The target is a DUF1579 domain-containing protein from Deinococcus. Its binding site is a surface of β-strands and adjoining loops, where threonines and a few hydrophobic side chains lie among charged ones.

Target sequence: MSEHDFDFLHGNWVIQNRRLRDRLVGSQDWEEFQTVARVRPALGSLGNVEDINRPDGTPLGLTVRAFERAAQRWTIQWIGASDGAFQSPMTGTFTAGVGTFYGDDEWKGQPCRCRFTWQVLSPSEAHWEQALSTDGGVGWETNWTMDFRRSGSRA

The starting design is a helical minibinder of 87 residues: QELTPIERSGRHDPEARRRAERTLRELAALLRRTIAAYKRSGSPEDRAEAVTGYDALAAFRFFAARRYAVPDRPEYLDPLREFERLQ

Predicted starting complex, target first:
């Protein structure tokens, strides 16, 4: 783990999204859509900002990530374009190209634990997942996956 | 369990599967080292390192199985089970 753990993510990406239409009910009804992202460094080496849009340029959100040196951990916070609201932070670390991040959440009034997982697959490919748990992290339902492919004319 | 389209596409990429198996071996080796350190010291710092390694291995194991059909192997499962017994 280090302040360079997210360096792989700098640049421009096309993202294939799969998102479960209904959560925590055992559904297998997935929707698919594409997004684009631009990720730039911020705070010198300590963080980054991700600007996420639809391919037509419609803004979807902003993700801010910062590494706290004393704690040796990352904080991730998402801000939705629909209302500018800061969502609850997710905290975690990377180990050998696999990132695990946790936070508290709620779905339709039900308290749950939220997990993000990152997998760095190659210089041009990464995978992200979101999952929820209602039993304290024993069982997890994945409800959103993102497959990042670096965009542009050079790999 | 039904596979998503992305999970299906990854099952026919043997180079990516080999990379995933290498990552699993690295994560398993790291978890073994952090468990050993925690067993020697009992310290909260060493426990936290082992928790980090456990989470990474467990998460990637499920991903590799879904994306690349990588089977469970004692090499990956044994350190997970060992850490679970220490909790």
């Amino acid at each position: 783990m280090s302040e360079h753990d997210f360096d792989f993510l700098h640049g421009n990406w096309v993202i294939q999204n799969r998102r479960l239409r209904d959560r925590l009910v055992g559904s297998q009804d997935w929707e698919e859509f594409q997004t684009v992202a631009r990720v730039r460094p911020a705070l010198g080496s300590l963080g980054n900002v991700e600007d996420i849009n639809r391919p037509d340029g419609t803004p979807l959100g902003l993700t801010v990530r910062a590494f706290e040196r004393a704690a040796q951990r990352w904080t991730i916070q998402w801000i939705g374009a629909s209302d500018g609201a800061f969502q609850s932070p997710m905290t975690g670390t990377f180990t050998a190209g696999v990132g695990t991040f946790y936070g508290d959440d709620e779905w339709k009034g039900q308290p749950c634990r939220c997990r993000f997982t990152w997998q760095v697959l190659s210089p041009s490919e990464a995978h992200w997942e979101q999952a929820l748990s209602t039993d304290g992290g024993v069982g997890w339902e994945t409800n959103w996956t993102m497959d990042f492919r670096r965009s542009g004319s050079r790999a | 369990q039904e596979l998503t389209p992305i999970e299906r596409s990854g099952r026919h990429d043997p180079e990516a599967r080999r990379r995933a198996e290498r990552t699993l071996r690295e994560l398993a080796a790291l978890l073994r080292r952090t468990i050993a350190a925690y067993k020697r010291s009992g310290s909260p710092e060493d426990r936290a390192e082992a928790v980090t390694g456990y989470d990474a291995l467990a998460a990637f194991r499920f991903f590799a199985a879904r994306r690349y059909a990588v089977p469970d192997r004692p090499e990956y499962l044994d350190p997970l089970r060992e850490f679970e017994r220490l909790q």

All structures and effects on binding here are computed predictions, not measurements. Each mutant changes the binder and is compared with the baseline, the best design so far, which it replaces only if favored.

## Position 59

Binder Ala59, in helix 3, grazes target Thr100 and Thr117. What follows from changing alanine 59 to threonine?

Predicted binding is reduced, and no reliable pose emerges. A branched side chain may be hard to accommodate as the helix currently sits.

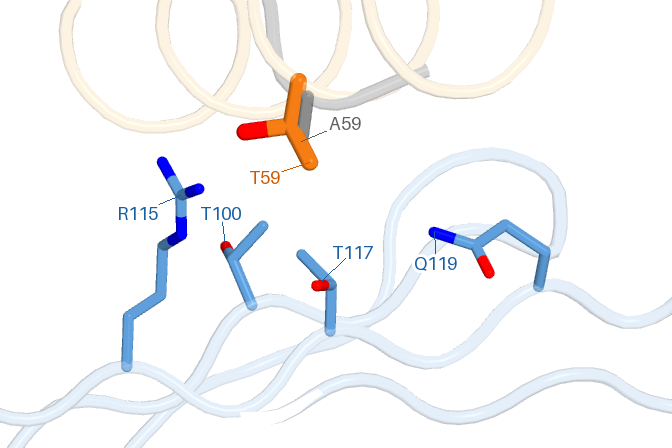
Alanine 59 to threonine, overlaid on the baseline pose, with the old side chain gray, the new orange, and target Thr100, Arg115, Thr117 and Gln119 blue. Throughout, dashed lines are the polar contacts of just the one model drawn; only those that persist from model to model count as bonds in the text.

## Positions 55 and 67

In helix 3, Asp55 rests against target Thr100, and Arg67 forms salt bridges with target Glu125 and Asp147. What about aspartate 55 to glutamine with arginine 67 to tyrosine?

The calculation strongly disfavors the pair and cannot place the binder reliably. Losing the salt bridges is a plausible cause, though neither change is tested alone.

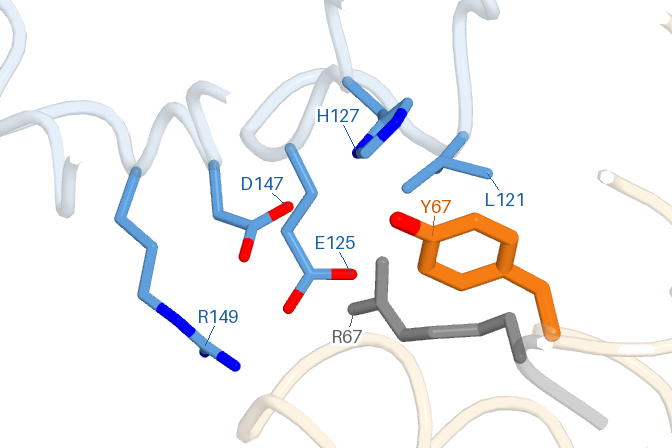
Arginine 67 to tyrosine, with target Leu121, Glu125, His127, Asp147 and Arg149.

## Position 9

Binder Ser9, in helix 1, has no lasting target contact. Does changing serine 9 to glutamate matter?

It is predicted to improve binding and joins the baseline. Glu9 forms a salt bridge with target Arg149, the likely source of the gain. Binder Arg67 also gains a hydrogen bond to target His127, while binder Arg66 loses its bridge to target Glu129.

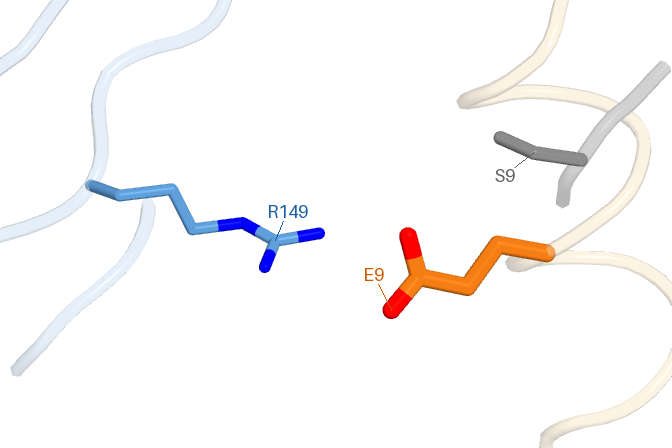
Serine 9 to glutamate, with target Arg149.

## Position 56

Binder Ala56, in helix 3, lies against target Thr95 and Val98. How does alanine 56 to serine fare?

The calculation disfavors it. Ser56 hydrogen-bonds to target Thr100 and binder Asp55 pairs with target Arg115, but binder Phe63 and Arg67 lose contacts with target Gln119 and His127, respectively. In this baseline, the losses apparently outweigh the gains.

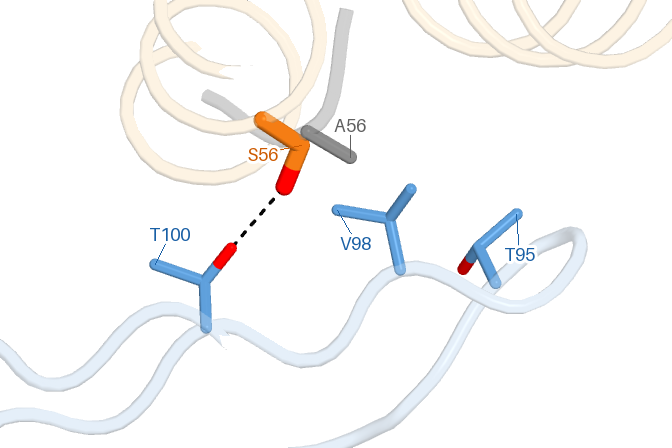
Alanine 56 to serine, with target Thr95, Val98 and Thr100.

## Positions 26 and 68

Binder Glu26, in helix 2, leans on target Ala96, and Tyr68, in helix 3, brushes target Leu121. What comes of glutamate 26 to glutamine with tyrosine 68 to isoleucine?

Predicted binding is greatly reduced, with no dependable pose. These modest contacts do not explain so large a loss.

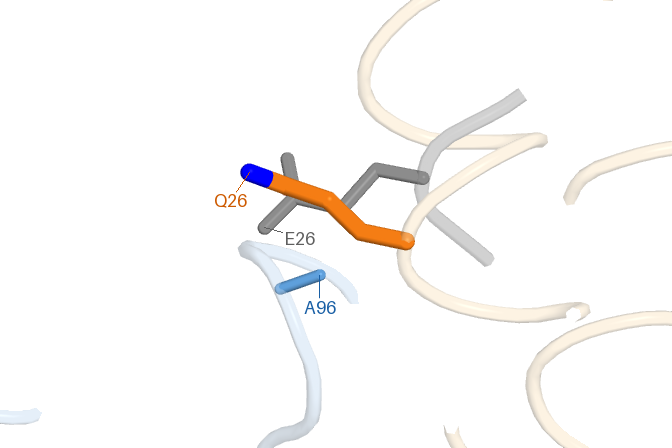
Glutamate 26 to glutamine, with target Ala96.

## Positions 9 and 67

Binder Glu9 pairs with target Arg149, and binder Arg67 engages target His127 and Asp147. What is the effect of glutamate 9 to aspartate with arginine 67 to glycine?

The changes are predicted to impair binding severely, leaving the pose uncertain. Glycine removes arginine's interactions and may loosen the helix, while the shorter aspartate may fall short of its partner.

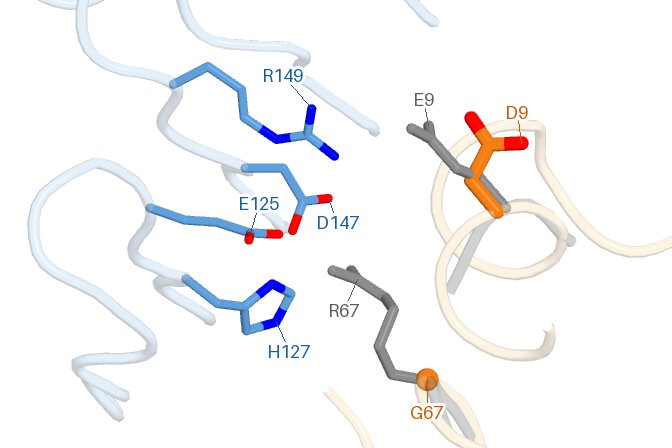
Arginine 67 to glycine and glutamate 9 to aspartate, overlaid on the baseline pose, with target Glu125, His127, Asp147 and Arg149.

## Positions 19 and 49

Binder Arg19, in helix 2, hydrogen-bonds to the backbone of target Leu121, and Glu49, in helix 3, skims target Met1. How do arginine 19 to glutamate and glutamate 49 to tryptophan fare?

They are strongly disfavored by the calculation, and no trustworthy pose results. Glutamate cannot donate arginine's hydrogen bond, but tryptophan's bulk could equally be responsible.

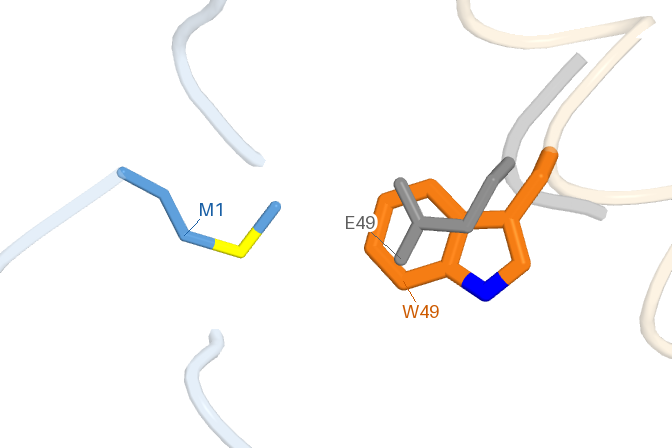
Glutamate 49 to tryptophan, with target Met1.

## Position 30

Binder Leu30, in helix 2, only lightly meets target Thr95 and Ala96. What does leucine 30 to histidine do?

Predicted binding is improved, and this mutant becomes the baseline. His30 settles against target Thr95, whose partly polar side chain may suit a flat, polar ring.

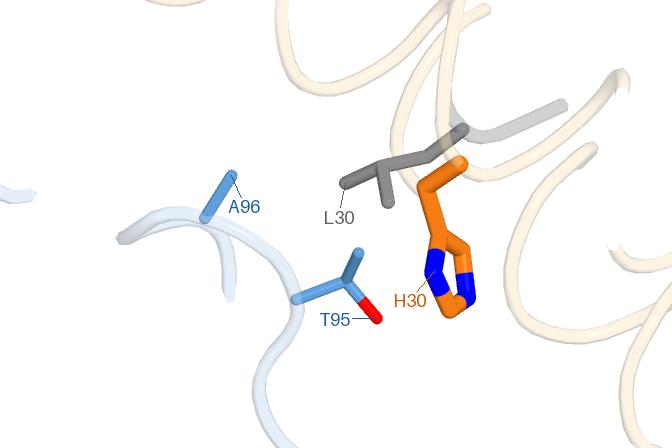
Leucine 30 to histidine, with target Thr95 and Ala96.

## Positions 19 and 49 again

Binder Arg19 still bonds to the backbone of target Leu121, and binder Glu49 grazes target Met1. What about arginine 19 to lysine with glutamate 49 to aspartate?

Predicted binding is essentially unchanged, so the baseline stays. Lys19 keeps the hydrogen bond, and Asp49 has no stable contact. Preserving both charges probably makes the changes mild.

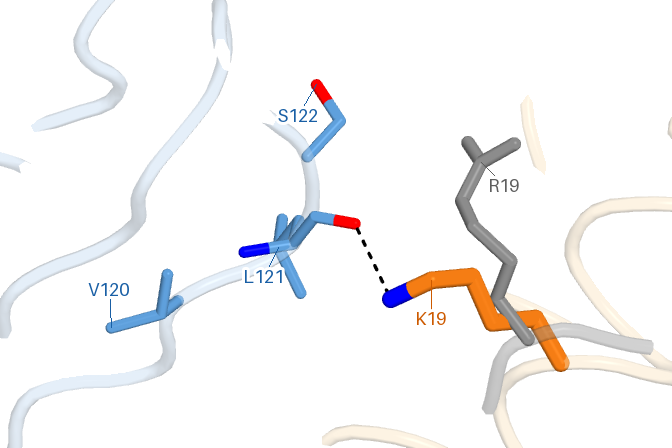
Arginine 19 to lysine, with target Val120, Leu121 and Ser122.

## Position 19 alone

Given that same backbone bond to target Leu121, what happens on changing arginine 19 to histidine?

The calculation shows little preference, and Arg19 stays. His19 merely brushes target Val120 and Leu121, and binder Arg67 loses its bond to target His127. Neither hydrogen bond seems essential here.

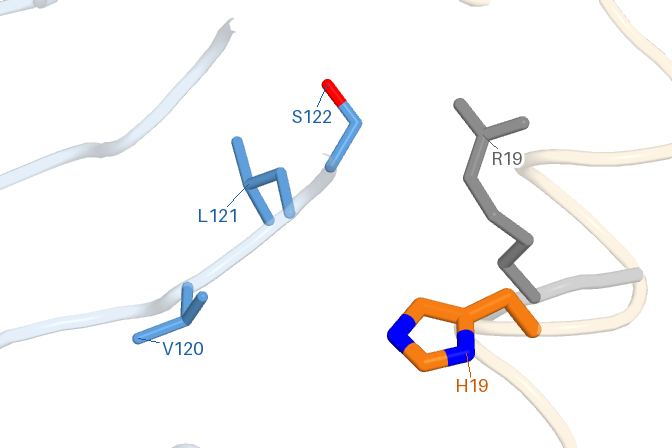
Arginine 19 to histidine, with target Val120, Leu121 and Ser122.

## Position 27

Binder Leu27, in helix 2, nestles against target Thr95 and Ala96. How does leucine 27 to tryptophan compare?

It is predicted to impair binding greatly, and the binder's placement becomes uncertain. The large ring probably lacks room against this strand and loop.

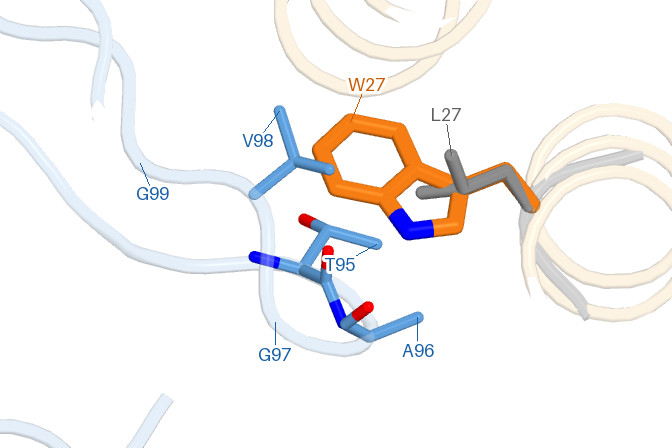
Leucine 27 to tryptophan, overlaid on the baseline pose, with target Thr95 through Gly99.

## Positions 12 and 63

Binder His12, in helix 1, has no regular target partner, while Phe63, in helix 3, contacts target Gln119, Leu121 and His127. What follows from histidine 12 to arginine with phenylalanine 63 to leucine?

The calculation strongly favors the pair, and both enter the baseline. The pose shifts, placing Leu63 against target Thr117 and Glu129. Binder Arg19 and Glu26 gain packing on target Leu121 and Ala96, although binder Glu9 loses its salt bridge. The smaller leucine may let the binder reseat. Arg12 still has no steady partner, but its contribution cannot be excluded.

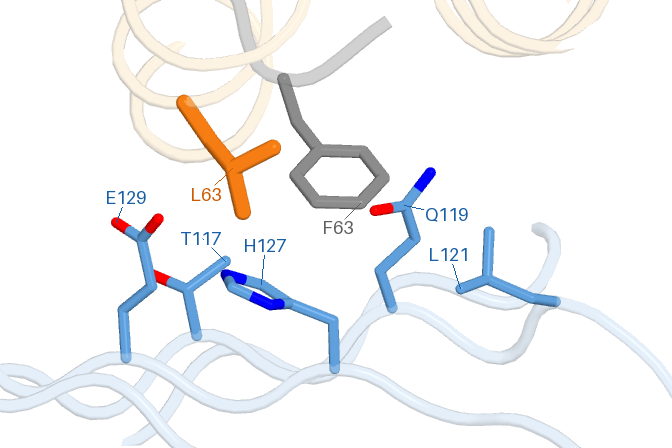
Phenylalanine 63 to leucine, with target Thr117, Gln119, Leu121, His127 and Glu129.

## Position 56 again

Binder Ala56 now only skims target Thr95, Val98 and Thr100. What does alanine 56 to serine do here?

Predicted binding is about the same, and alanine stays. Serine makes the same faint contacts, while binder Glu26 leaves target Ala96. Looser packing at position 56 may explain why serine is now tolerated.

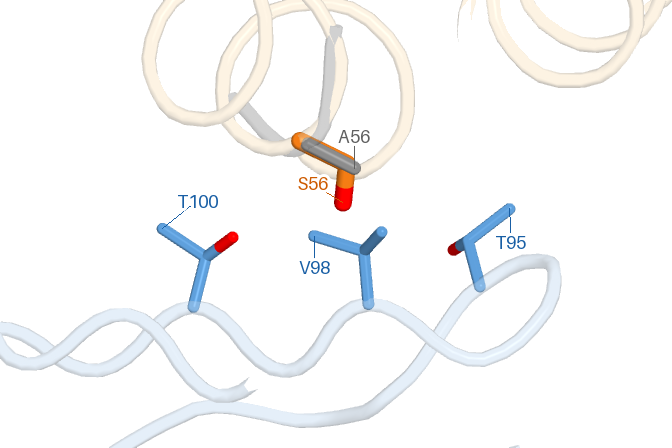
Alanine 56 to serine, with target Thr95, Val98 and Thr100.

## Positions 49 and 59

Binder Glu49 grazes target Met1, and binder Ala59 now rests on target Arg115. What about glutamate 49 to arginine with alanine 59 to threonine?

Predicted binding is sharply reduced. Arg49 finds no steady partner, and Thr59 meets target Thr100 and Arg115. Binder Asp55 gains hydrogen bonds, but binder Glu26 and Phe62 part from target Ala96 and Trp140. Threonine may nudge the helix out of place, though the charge reversal could also matter.

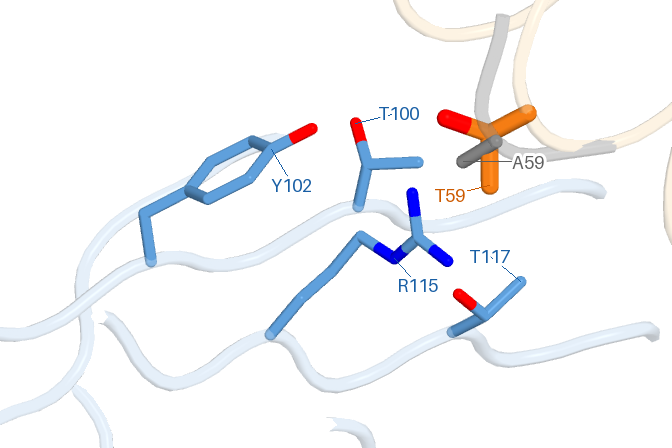
Alanine 59 to threonine, with target Thr100, Tyr102, Arg115 and Thr117.

## Positions 6 and 23

Binder Ile6, in helix 1, lies against target Arg18, and Thr23, in helix 2, just reaches target Ala96 and Val98. How do isoleucine 6 to asparagine and threonine 23 to methionine fare?

They are predicted to improve binding, and both are kept. Asn6 contacts target Thr145 and hydrogen-bonds to target Asp147, while Met23 covers target Val98. The binder's N-terminus also engages target Gln28, Glu141 and Thr142. The added polar contacts, methionine's longer hydrophobic reach, or both may account for the gain.

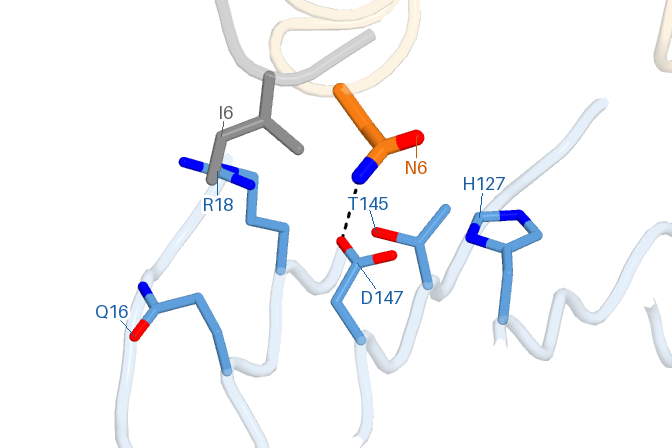
Isoleucine 6 to asparagine, with target Gln16, Arg18, His127, Thr145 and Asp147.

## Positions 56 and 59

Binder Ala56 brushes target Thr95, Val98 and Thr100, and binder Ala59 sits against target Arg115. What results from combining alanine 56 to serine with alanine 59 to threonine?

Predicted binding is roughly unchanged, so both alanines stay. In a shifted pose, Ser56 hydrogen-bonds to target Thr100 and Thr59 to target Gln119. Binder Asn6 and Glu9 reach target Arg149, but the new N-terminal contacts vanish. The shift may make room for threonine, with gains and losses cancelling.

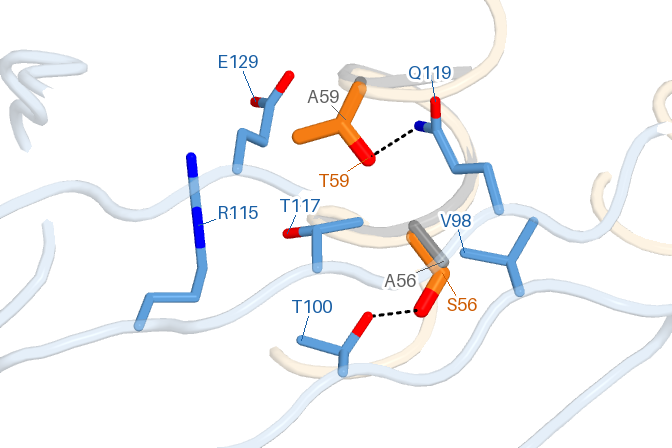
Alanine 59 to threonine and alanine 56 to serine, with the baseline overlaid on the new pose beside target Val98, Thr100, Arg115, Thr117, Gln119 and Glu129.

## What the target wants

The best design combines serine 9 to glutamate, leucine 30 to histidine, histidine 12 to arginine, phenylalanine 63 to leucine, isoleucine 6 to asparagine and threonine 23 to methionine. Its predicted binding is greatly improved over the start, and its interface is modelled with confidence.

Final sequence: QELTPNEREGRRDPEARRRAERMLRELAAHLRRTIAAYKRSGSPEDRAEAVTGYDALAAFRFLAARRYAVPDRPEYLDPLREFERLQ

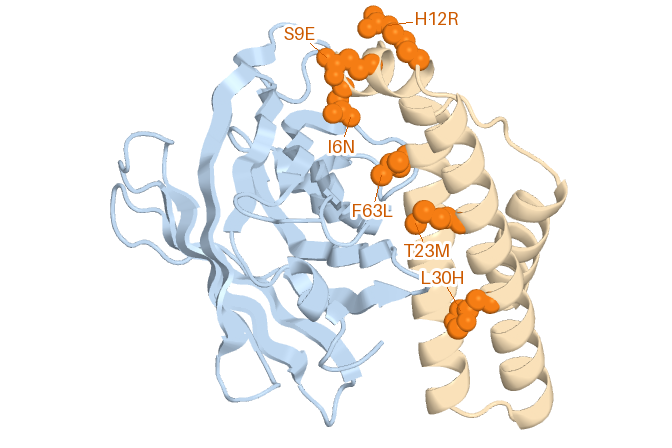
The final complex, with the target pale blue, the binder pale orange and side chains that differ from the start as orange spheres.

The predictions favor hydrophobic packing around target Val98, supplied by binder Met23, Leu27 and Phe60, with binder His30 against target Thr95 and binder Leu63 against target Thr117 and Glu129. Binder Asp55 and Phe62 extend the contact to target Tyr102 and Trp140. The favored design also matches polar groups: positive Arg67 and neutral Asn6 engage target Asp147, negative Glu9 now pairs with target Arg18, and Tyr68 hydrogen-bonds to target Gln119.

On the binder, the predictions argue against tryptophan at 27 and make alanine the safer choice at 56 and 59, where tolerance of larger residues seems to depend on the pose. Position 19 accepts lysine or histidine. Replacing Arg67, changing Glu26 together with Tyr68, and placing glutamate at 19 or tryptophan or arginine at 49 all look risky, though that evidence comes only from paired changes.